Engineer: The target is a putative quinol monooxygenase from Alphaproteobacteria, possibly just one domain of it: MIFVSMTIDALPGQRDLLAAAMADMMAETRRESGCIVYTYARDLADPDRFHLCEMWETLAAMEDHIDAGHSLRFTSVLGDVAKISQVKAFGGDVEKVRIRAPAPRGG

The starting antibody Fv, with each chain numbered sequentially, is: VH: EVQLVESGGGLVQPGGSLRLSCAASGFTSSNNLVHWVRQAPGKGLEWVASIQLNSGYTSYADSVKGRFTISADTSKNTAYLQMNSLRAEDTAVYYCARLQFPLSSGEYNLYWGQGTLVTVSS VL: DIQMTQSPSSLSASVGDRVTITCRASQSFFLVIAWYQQKPGKAPKLLIYSTKIRQSGVPSRFSGSRSGTDFTLTISSLQPEDFATYYCQQKLNMKWTFGQGTKVEIK

The two are predicted to dock like this:
Amino acid sequence: MIFVSMTIDALPGQRDLLAAAMADMMAETRRESGCIVYTYARDLADPDRFHLCEMWETLAAMEDHIDAGHSLRFTSVLGDVAKISQVKAFGGDVEKVRIRAPAPRGG
Amino acid sequence: EVQLVESGGGLVQPGGSLRLSCAASGFTSSNNLVHWVRQAPGKGLEWVASIQLNSGYTSYADSVKGRFTISADTSKNTAYLQMNSLRAEDTAVYYCARLQFPLSSGEYNLYWGQGTLVTVSS
Amino acid sequence: DIQMTQSPSSLSASVGDRVTITCRASQSFFLVIAWYQQKPGKAPKLLIYSTKIRQSGVPSRFSGSRSGTDFTLTISSLQPEDFATYYCQQKLNMKWTFGQGTKVEIK
Repeated sequence: MIFVSMTIDALPGQRDLLAAAMADMMAETRRESGCIVYTYARDLADPDRFHLCEMWETLAAMEDHIDAGHSLRFTSVLGDVAKISQVKAFGGDVEKVRIRAPAPRGG
Repeated sequence: EVQLVESGGGLVQPGGSLRLSCAASGFTSSNNLVHWVRQAPGKGLEWVASIQLNSGYTSYADSVKGRFTISADTSKNTAYLQMNSLRAEDTAVYYCARLQFPLSSGEYNLYWGQGTLVTVSS
Repeated sequence: DIQMTQSPSSLSASVGDRVTITCRASQSFFLVIAWYQQKPGKAPKLLIYSTKIRQSGVPSRFSGSRSGTDFTLTISSLQPEDFATYYCQQKLNMKWTFGQGTKVEIK
């Protein structure tokens, strides 16, 4: 399983063009084999900042995604209208865990 | 019809100044990027500077930062490159290029002018 | 700073030959490449953008591809009008970087 967290800043005046490109990118990417999560969200504190969360079943699925036509077109748009300020990628075996409230002390 | 025409090139002494113009016609959107790219005689292409016309945001190559200023006058549909403290290594043909948004499927709407020669020589 | 190393610097080939020009990026993270053709005394002409998308009006003998950090322009059957210098170009954060160029000479 692959996790990617990414921060992208629209250059001044480009946030709406970037958001439209991101919407199209999400729609196409979510149809790809091996895509578990692919979501852009706007930063509440900085209207020019966007966050990407993505999860892929395998590294191979993510590598196929990088070369997909919609990904290549989107990457070109990023070079014109945005800056990538942070990228973090993680791989490993993970299991879904249930998160519960801590038991009251003394119980 | 889209046209870009550069002007303002010429001979200038080291330490001098020159202002290049890139006049545009036929563009349908204010959301455009203008780029200056230069080519020294017998050498490759070198990006110089860019400006976003809708915001005034600019970007410069390290080799020209602090000496060159890119600007635009949208009422005249013209971008400028003010070149100060010119050096012999700034001798080149200077091209302007303009990217028009939105982009089309199968077409990257990037247009080039013909270039203007700048010679920096004693 | 991203460096683009283009090879070969020059080549000679015959009409009908398959020609391959390679551009290696110093970083491969979210990168697409454009390819330009330039003839003496003329402005550059865009051939390929977004790594493999052919610009309108460009003959189908021109194609682009990627393997890792290596980007390739291929001319499947060289024609006399293909005598020119070719440049790769990347863009990131509204900054452009060109390769050093490849001069293609027809024997």

Analyst: All structures and binding outcomes here are computed predictions, not experimental measurements.

Engineer: The first mutant is light-chain Leu92→Lys, in CDR-L3, where the leucine only grazes the target's Gly79. How does it fare?

Analyst: It ranks better than the starting design and becomes the template. The lysine also just grazes Gly79, while light-chain Phe30 gains contact with the target's Leu78. A charged side chain may suit this peripheral spot better than a hydrophobic one, but the contacts offer no clear explanation.

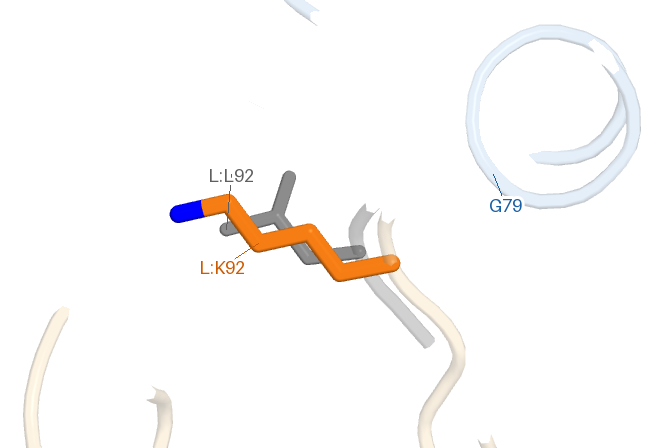
Light-chain Leu92→Lys beside the target's Gly79, with the old side chain gray, the new one orange and target residues blue. Each close-up shows one of several predicted models, with close polar atoms joined by dashes; the text counts only contacts that most of the models share.

Engineer: What about heavy-chain Ser55→Arg, in CDR-H2? The serine hydrogen-bonds to the backbone of the target's Pro12.

Analyst: That mutant ranks far worse, so the serine stays. Arginine rests against the target's Gly13 and loses the Pro12 bond. Heavy-chain Asn54 also loses its bond to the Gly13 backbone, although light-chain Lys52 gains one to the backbone of the target's Asp67. A long, charged side chain probably fits poorly where a small hydroxyl reaches the loop's backbone.

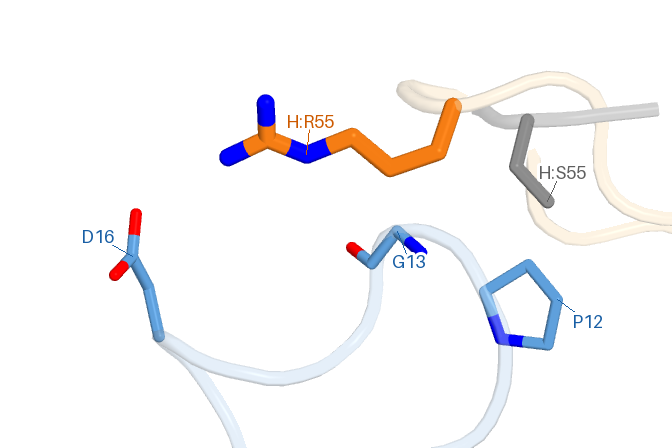
Heavy-chain Ser55→Arg with the target's Pro12, Gly13 and Asp16.

Engineer: Light-chain Ser50, in CDR-L2, touches the target's Leu72 and hydrogen-bonds to its backbone. What does Ser50→Ile do?

Analyst: It ranks about level with the template and is not kept. Isoleucine gives up the bond but lies along the target's Leu72, Arg73 and Ser76. Elsewhere, heavy-chain Leu99, heavy-chain Phe101 and light-chain Phe30 lose contact with the target's Asp80, Val81 and Leu78, respectively. Broader packing on the helix may simply offset those losses.

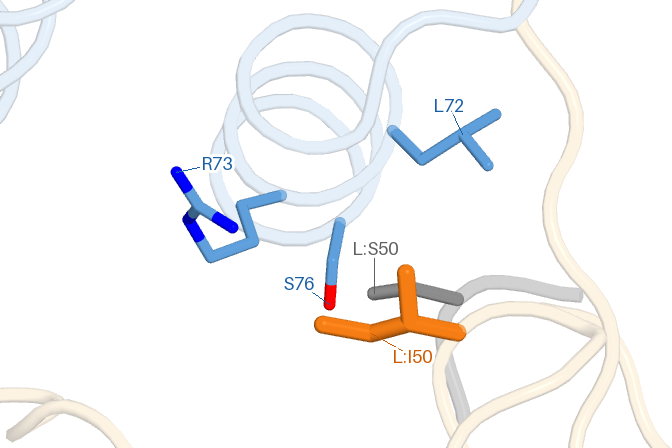
Light-chain Ser50→Ile with the target's Leu72, Arg73 and Ser76.

Engineer: In CDR-L3, light-chain Asn93 leans on the target's Lys83. How does Asn93→Glu compare?

Analyst: This one ranks higher and becomes the template, carrying Lys92 along. Glutamate keeps the Lys83 contact and adds a backbone-to-backbone hydrogen bond with the target's Gly79, while light-chain Phe30 and Met94 let go of the target's Leu78 and Leu11, respectively. The new bond may help, as may a negative charge beside Lys83, though no salt bridge is predicted.

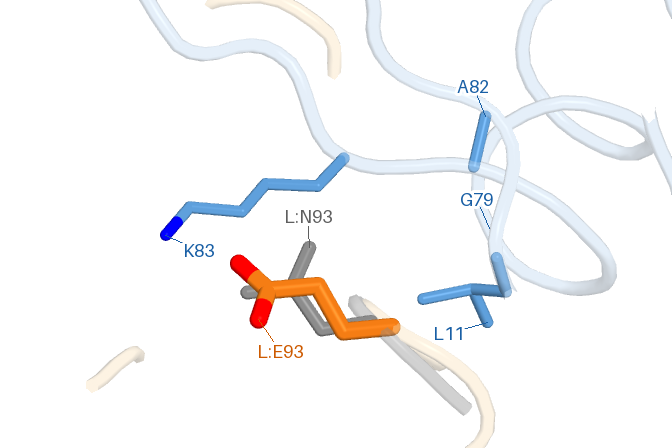
Light-chain Asn93→Glu with the target's Leu11, Gly79, Ala82 and Lys83.

Engineer: Heavy-chain Tyr108, in CDR-H3, hydrogen-bonds to the target's Asp80. What happens with Tyr108→Glu?

Analyst: The rank hardly moves, and tyrosine is retained. Glutamate puts a like charge near Asp80 in place of the bond, and heavy-chain Leu99 loses its contact with that aspartate. Such chemistry looks unfavorable, so the contacts do not account for the tolerance.

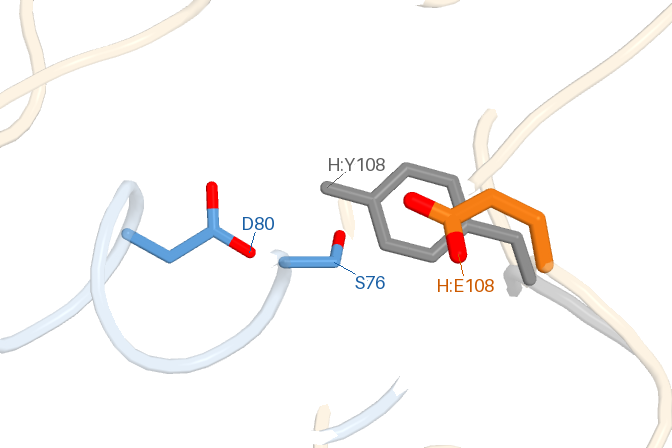
Heavy-chain Tyr108→Glu with the target's Ser76 and Asp80.

Engineer: And light-chain Met94→Gly? The backbone of this CDR-L3 methionine hydrogen-bonds to that of the target's Gly79.

Analyst: It ranks about the same, leaving the template as it is. Glycine makes the same bond, which needs no side chain, and that is probably why the methionine can be spared.

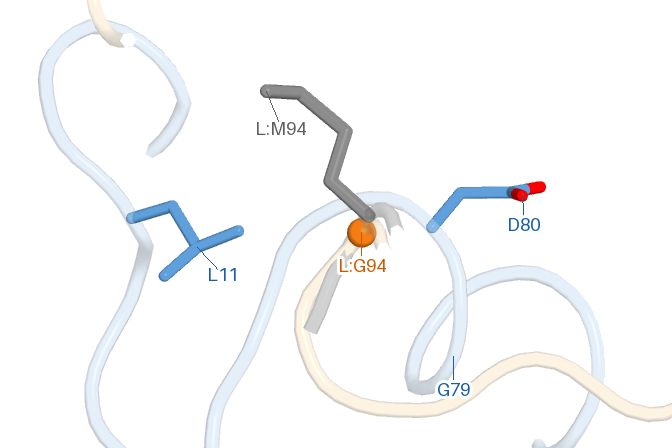
Light-chain Met94→Gly with the target's Leu11, Gly79 and Asp80.

Engineer: Heavy-chain Leu103, in CDR-H3, brushes the target's Val77. How does Leu103→Ile rank?

Analyst: Roughly even with the template, which keeps its leucine. Isoleucine has no lasting contact with the target, suggesting that the light touch on Val77 contributes little.

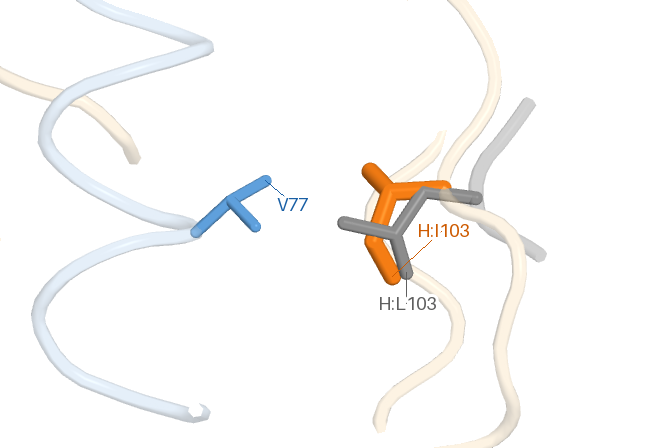
Heavy-chain Leu103→Ile near the target's Val77.

Engineer: Next is heavy-chain Tyr57→Phe, in CDR-H2, where the ring sits against the target's Leu11 and Pro12.

Analyst: The ranking is essentially unchanged, and the substitution is not adopted. Phenylalanine covers the same residues. This nonpolar patch of the loop appears to use the ring and have little need of the hydroxyl.

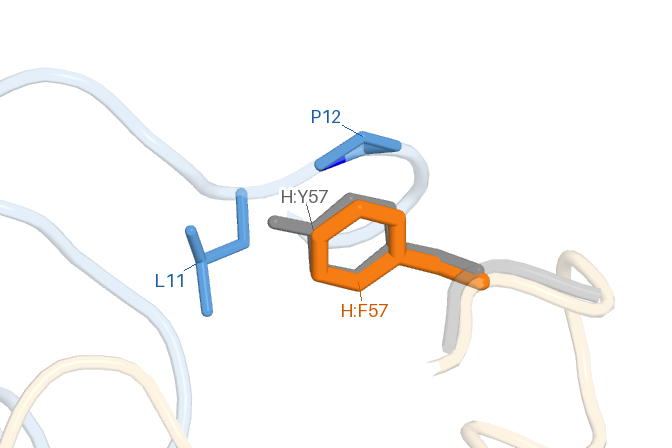
Heavy-chain Tyr57→Phe with the target's Leu11 and Pro12.

Engineer: Light-chain Phe29, in CDR-L1, rests on the target's Val87. What comes of Phe29→Met?

Analyst: The mutant ranks alongside the template, so Phe29 remains. Methionine finds no stable partner on the target, which implies that this position's contact with Val87 is dispensable.

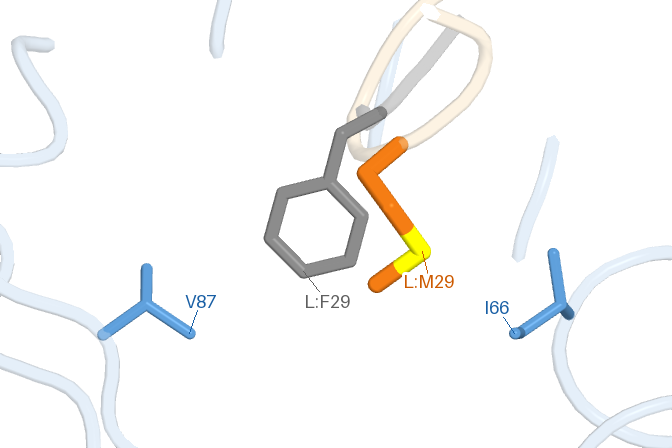
Light-chain Phe29→Met with the target's Ile66 and Val87.

Engineer: What about heavy-chain Asn54→Tyr, in CDR-H2? The asparagine hydrogen-bonds to the backbone of the target's Gly13.

Analyst: It ranks neither higher nor lower to any real degree, and is set aside. Tyrosine only skims Gly13, without the bond. That suggests the loss of this same bond is not enough to explain the large drop with heavy-chain Ser55→Arg.

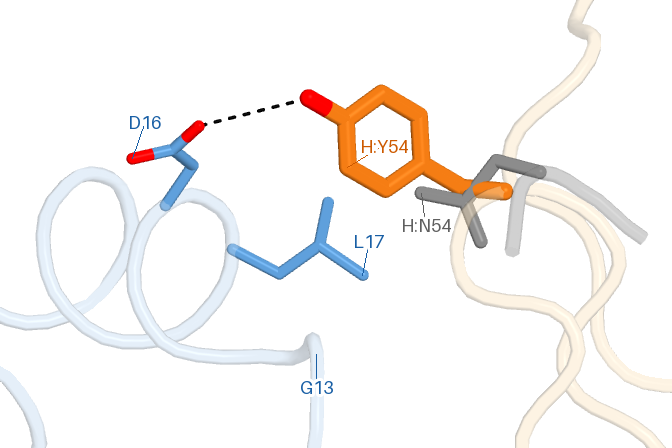
Heavy-chain Asn54→Tyr, with the old binder overlaid on the new pose, near the target's Gly13, Asp16 and Leu17.

Engineer: Heavy-chain Phe101, in CDR-H3, nestles against the target's Leu17, Asp80 and Val81. How does Phe101→Met do?

Analyst: Its rank is much the same, and the template holds. Methionine keeps Leu17 and Val81 but loses Asp80, and heavy-chain Tyr108 loses its bond to that aspartate. Covering the leucine and valine with a hydrophobic side chain may be all this position needs to do.

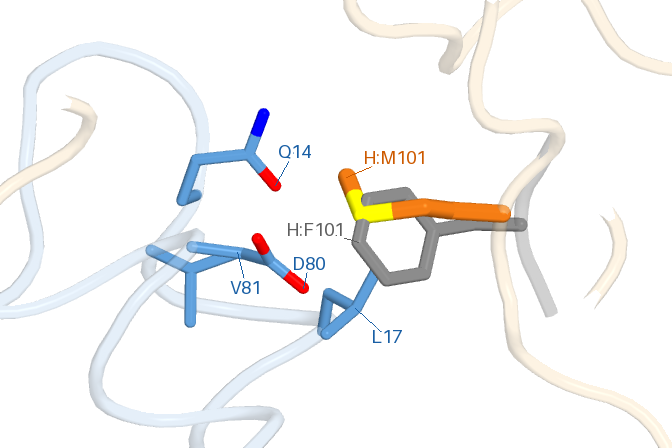
Heavy-chain Phe101→Met with the target's Gln14, Leu17, Asp80 and Val81.

Engineer: Suppose heavy-chain Tyr108, with its hydrogen bond to the target's Asp80, takes the substitution Tyr108→Asp.

Analyst: That ranks about even and is not carried forward. The short aspartate makes no steady contact with the target, and heavy-chain Leu99 again parts from Asp80. As with glutamate, losing the tyrosine's bond seems to cost little.

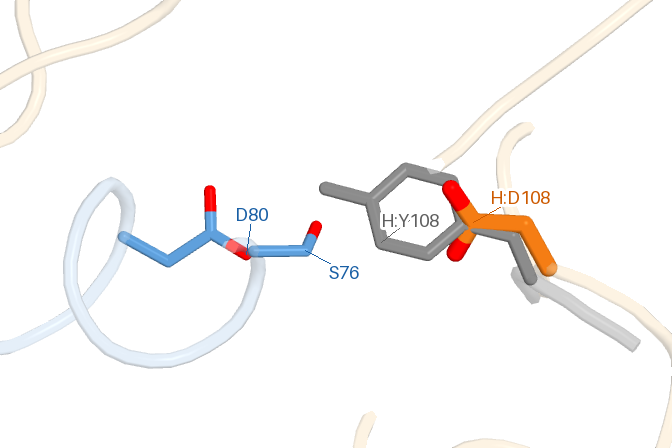
Heavy-chain Tyr108→Asp with the target's Ser76 and Asp80.

Engineer: And heavy-chain Asn54→Asp, replacing the amide that bonds to the backbone of the target's Gly13?

Analyst: There is no meaningful shift in rank, so asparagine stays. Aspartate is similar in shape but lacks the amide's hydrogen-bond donor, and it holds no persistent contact. Together with the tyrosine mutant, this suggests the Gly13 bond is optional.

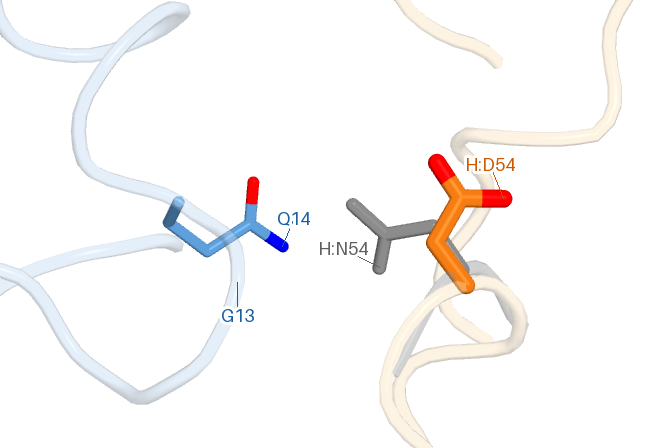
Heavy-chain Asn54→Asp with the target's Gly13 and Gln14.

Engineer: How about light-chain Phe29→Leu, where the ring lies against the target's Val87?

Analyst: Leucine ranks on a par with phenylalanine and is not taken up. It leaves Val87 and makes only glancing contact with the target's Ile66. Like methionine, it points to a position on which the interface depends little.

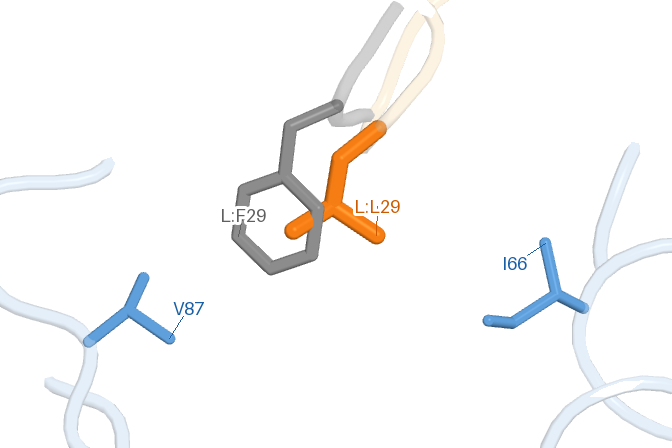
Light-chain Phe29→Leu with the target's Ile66 and Val87.

Engineer: Its neighbor, light-chain Phe30, contacts Met6, Ile84 and Val87 on the target's strands. What does Phe30→Ile give?

Analyst: A similar rank, with the template unchanged. Isoleucine still meets Met6 and Ile84 but no longer reaches Val87. A smaller hydrophobic side chain apparently covers enough of this nonpolar surface.

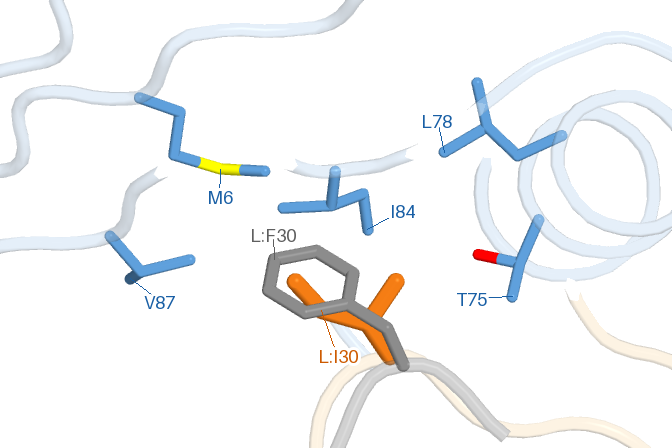
Light-chain Phe30→Ile with the target's Met6, Thr75, Leu78, Ile84 and Val87.

Engineer: Consider heavy-chain Tyr108→Val, a small hydrophobic residue in place of the one that hydrogen-bonds to the target's Asp80.

Analyst: It ranks about the same, and Tyr108 is kept. Valine has no sustained target contact, and heavy-chain Leu99 loses Asp80 here too. With acidic and nonpolar replacements all tolerated, neither the tyrosine's bond nor that leucine contact looks essential.

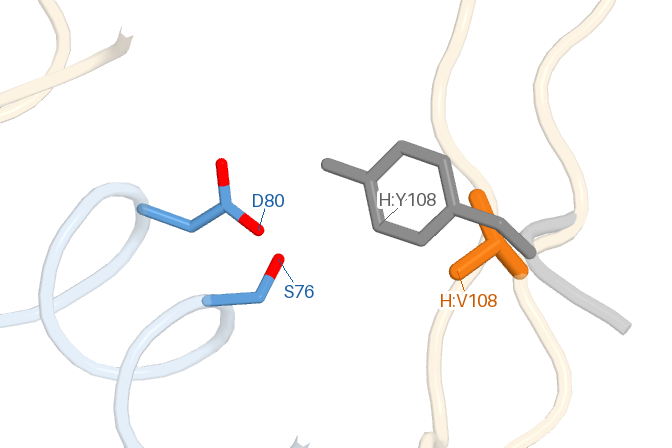
Heavy-chain Tyr108→Val with the target's Ser76 and Asp80.

Engineer: What does heavy-chain Phe101→Ile do, at the ring that touches the target's Leu17, Asp80 and Val81?

Analyst: It ranks level with the template and is not adopted. Isoleucine holds Leu17 and Val81 but not Asp80. Heavy-chain Leu99 and Tyr108 also lose Asp80, and heavy-chain Asn54 loses its Gly13 bond. Meanwhile heavy-chain Leu103 gains the target's Leu17, light-chain Phe30 its Leu78 and light-chain Met94 its Leu11. These shifts may balance out, and as with methionine, hydrophobic coverage seems sufficient without a ring.

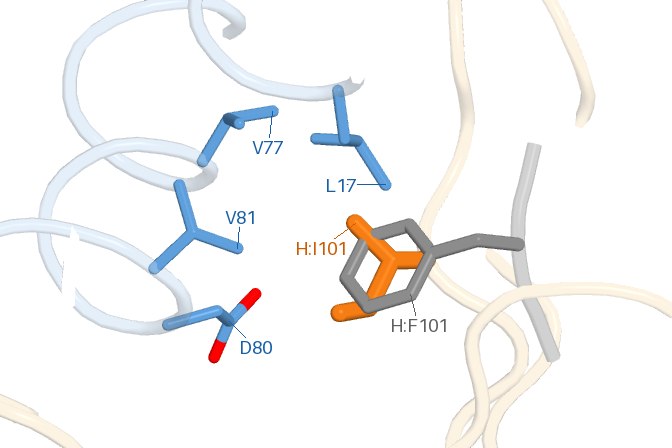
Heavy-chain Phe101→Ile with the target's Leu17, Val77, Asp80 and Val81.

Engineer: Which design is best overall?

Analyst: The template carrying light-chain Leu92→Lys and Asn93→Glu. It ranks better than the start, and its interface is predicted with confidence. Its sequence is: VH: EVQLVESGGGLVQPGGSLRLSCAASGFTSSNNLVHWVRQAPGKGLEWVASIQLNSGYTSYADSVKGRFTISADTSKNTAYLQMNSLRAEDTAVYYCARLQFPLSSGEYNLYWGQGTLVTVSS VL: DIQMTQSPSSLSASVGDRVTITCRASQSFFLVIAWYQQKPGKAPKLLIYSTKIRQSGVPSRFSGSRSGTDFTLTISSLQPEDFATYYCQQKKEMKWTFGQGTKVEIK

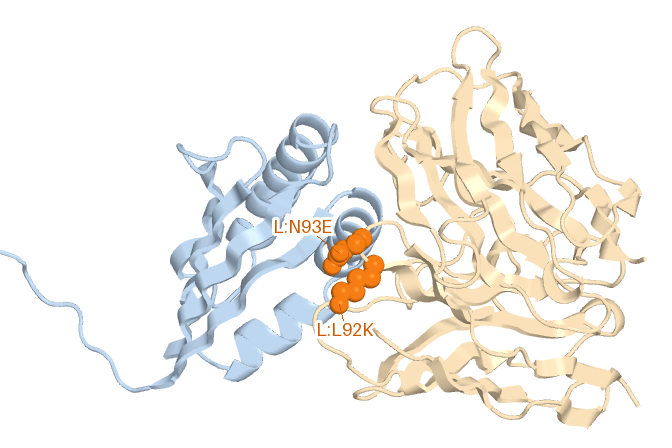
The whole final complex, with the target pale blue, the binder pale orange and side chains that differ from the start as orange spheres.

Engineer: So what does this target want from a binder?

Analyst: The predictions favor lysine at light-chain 92 and glutamate at light-chain 93, beside the target's Lys83, with the backbones of light-chain 93 and 94 bonding to the target's Gly79. Nearby, light-chain Lys91 hydrogen-bonds to the target's Ser76 and forms a salt bridge with Asp80. Light-chain Val32, Lys52 and Ile53 line the target's helical surface around Leu72, and light-chain Arg66 pairs with its Asp67. Those residues are never varied, so their importance is inferred from contacts alone.

The nonpolar patches appear to want hydrophobic partners, with some freedom of shape: heavy-chain 101 against the target's Leu17 and Val81, light-chain 30 against its Met6 and Ile84, and heavy-chain 57, where either ring tried serves, against its Leu11 and Pro12. Heavy-chain 54, 103 and 108 and light-chain 29, 50 and 94 accept the replacements tried without benefit. At heavy-chain 55, the predictions favor keeping the small serine that bonds to the target's Pro12 backbone, and avoiding arginine.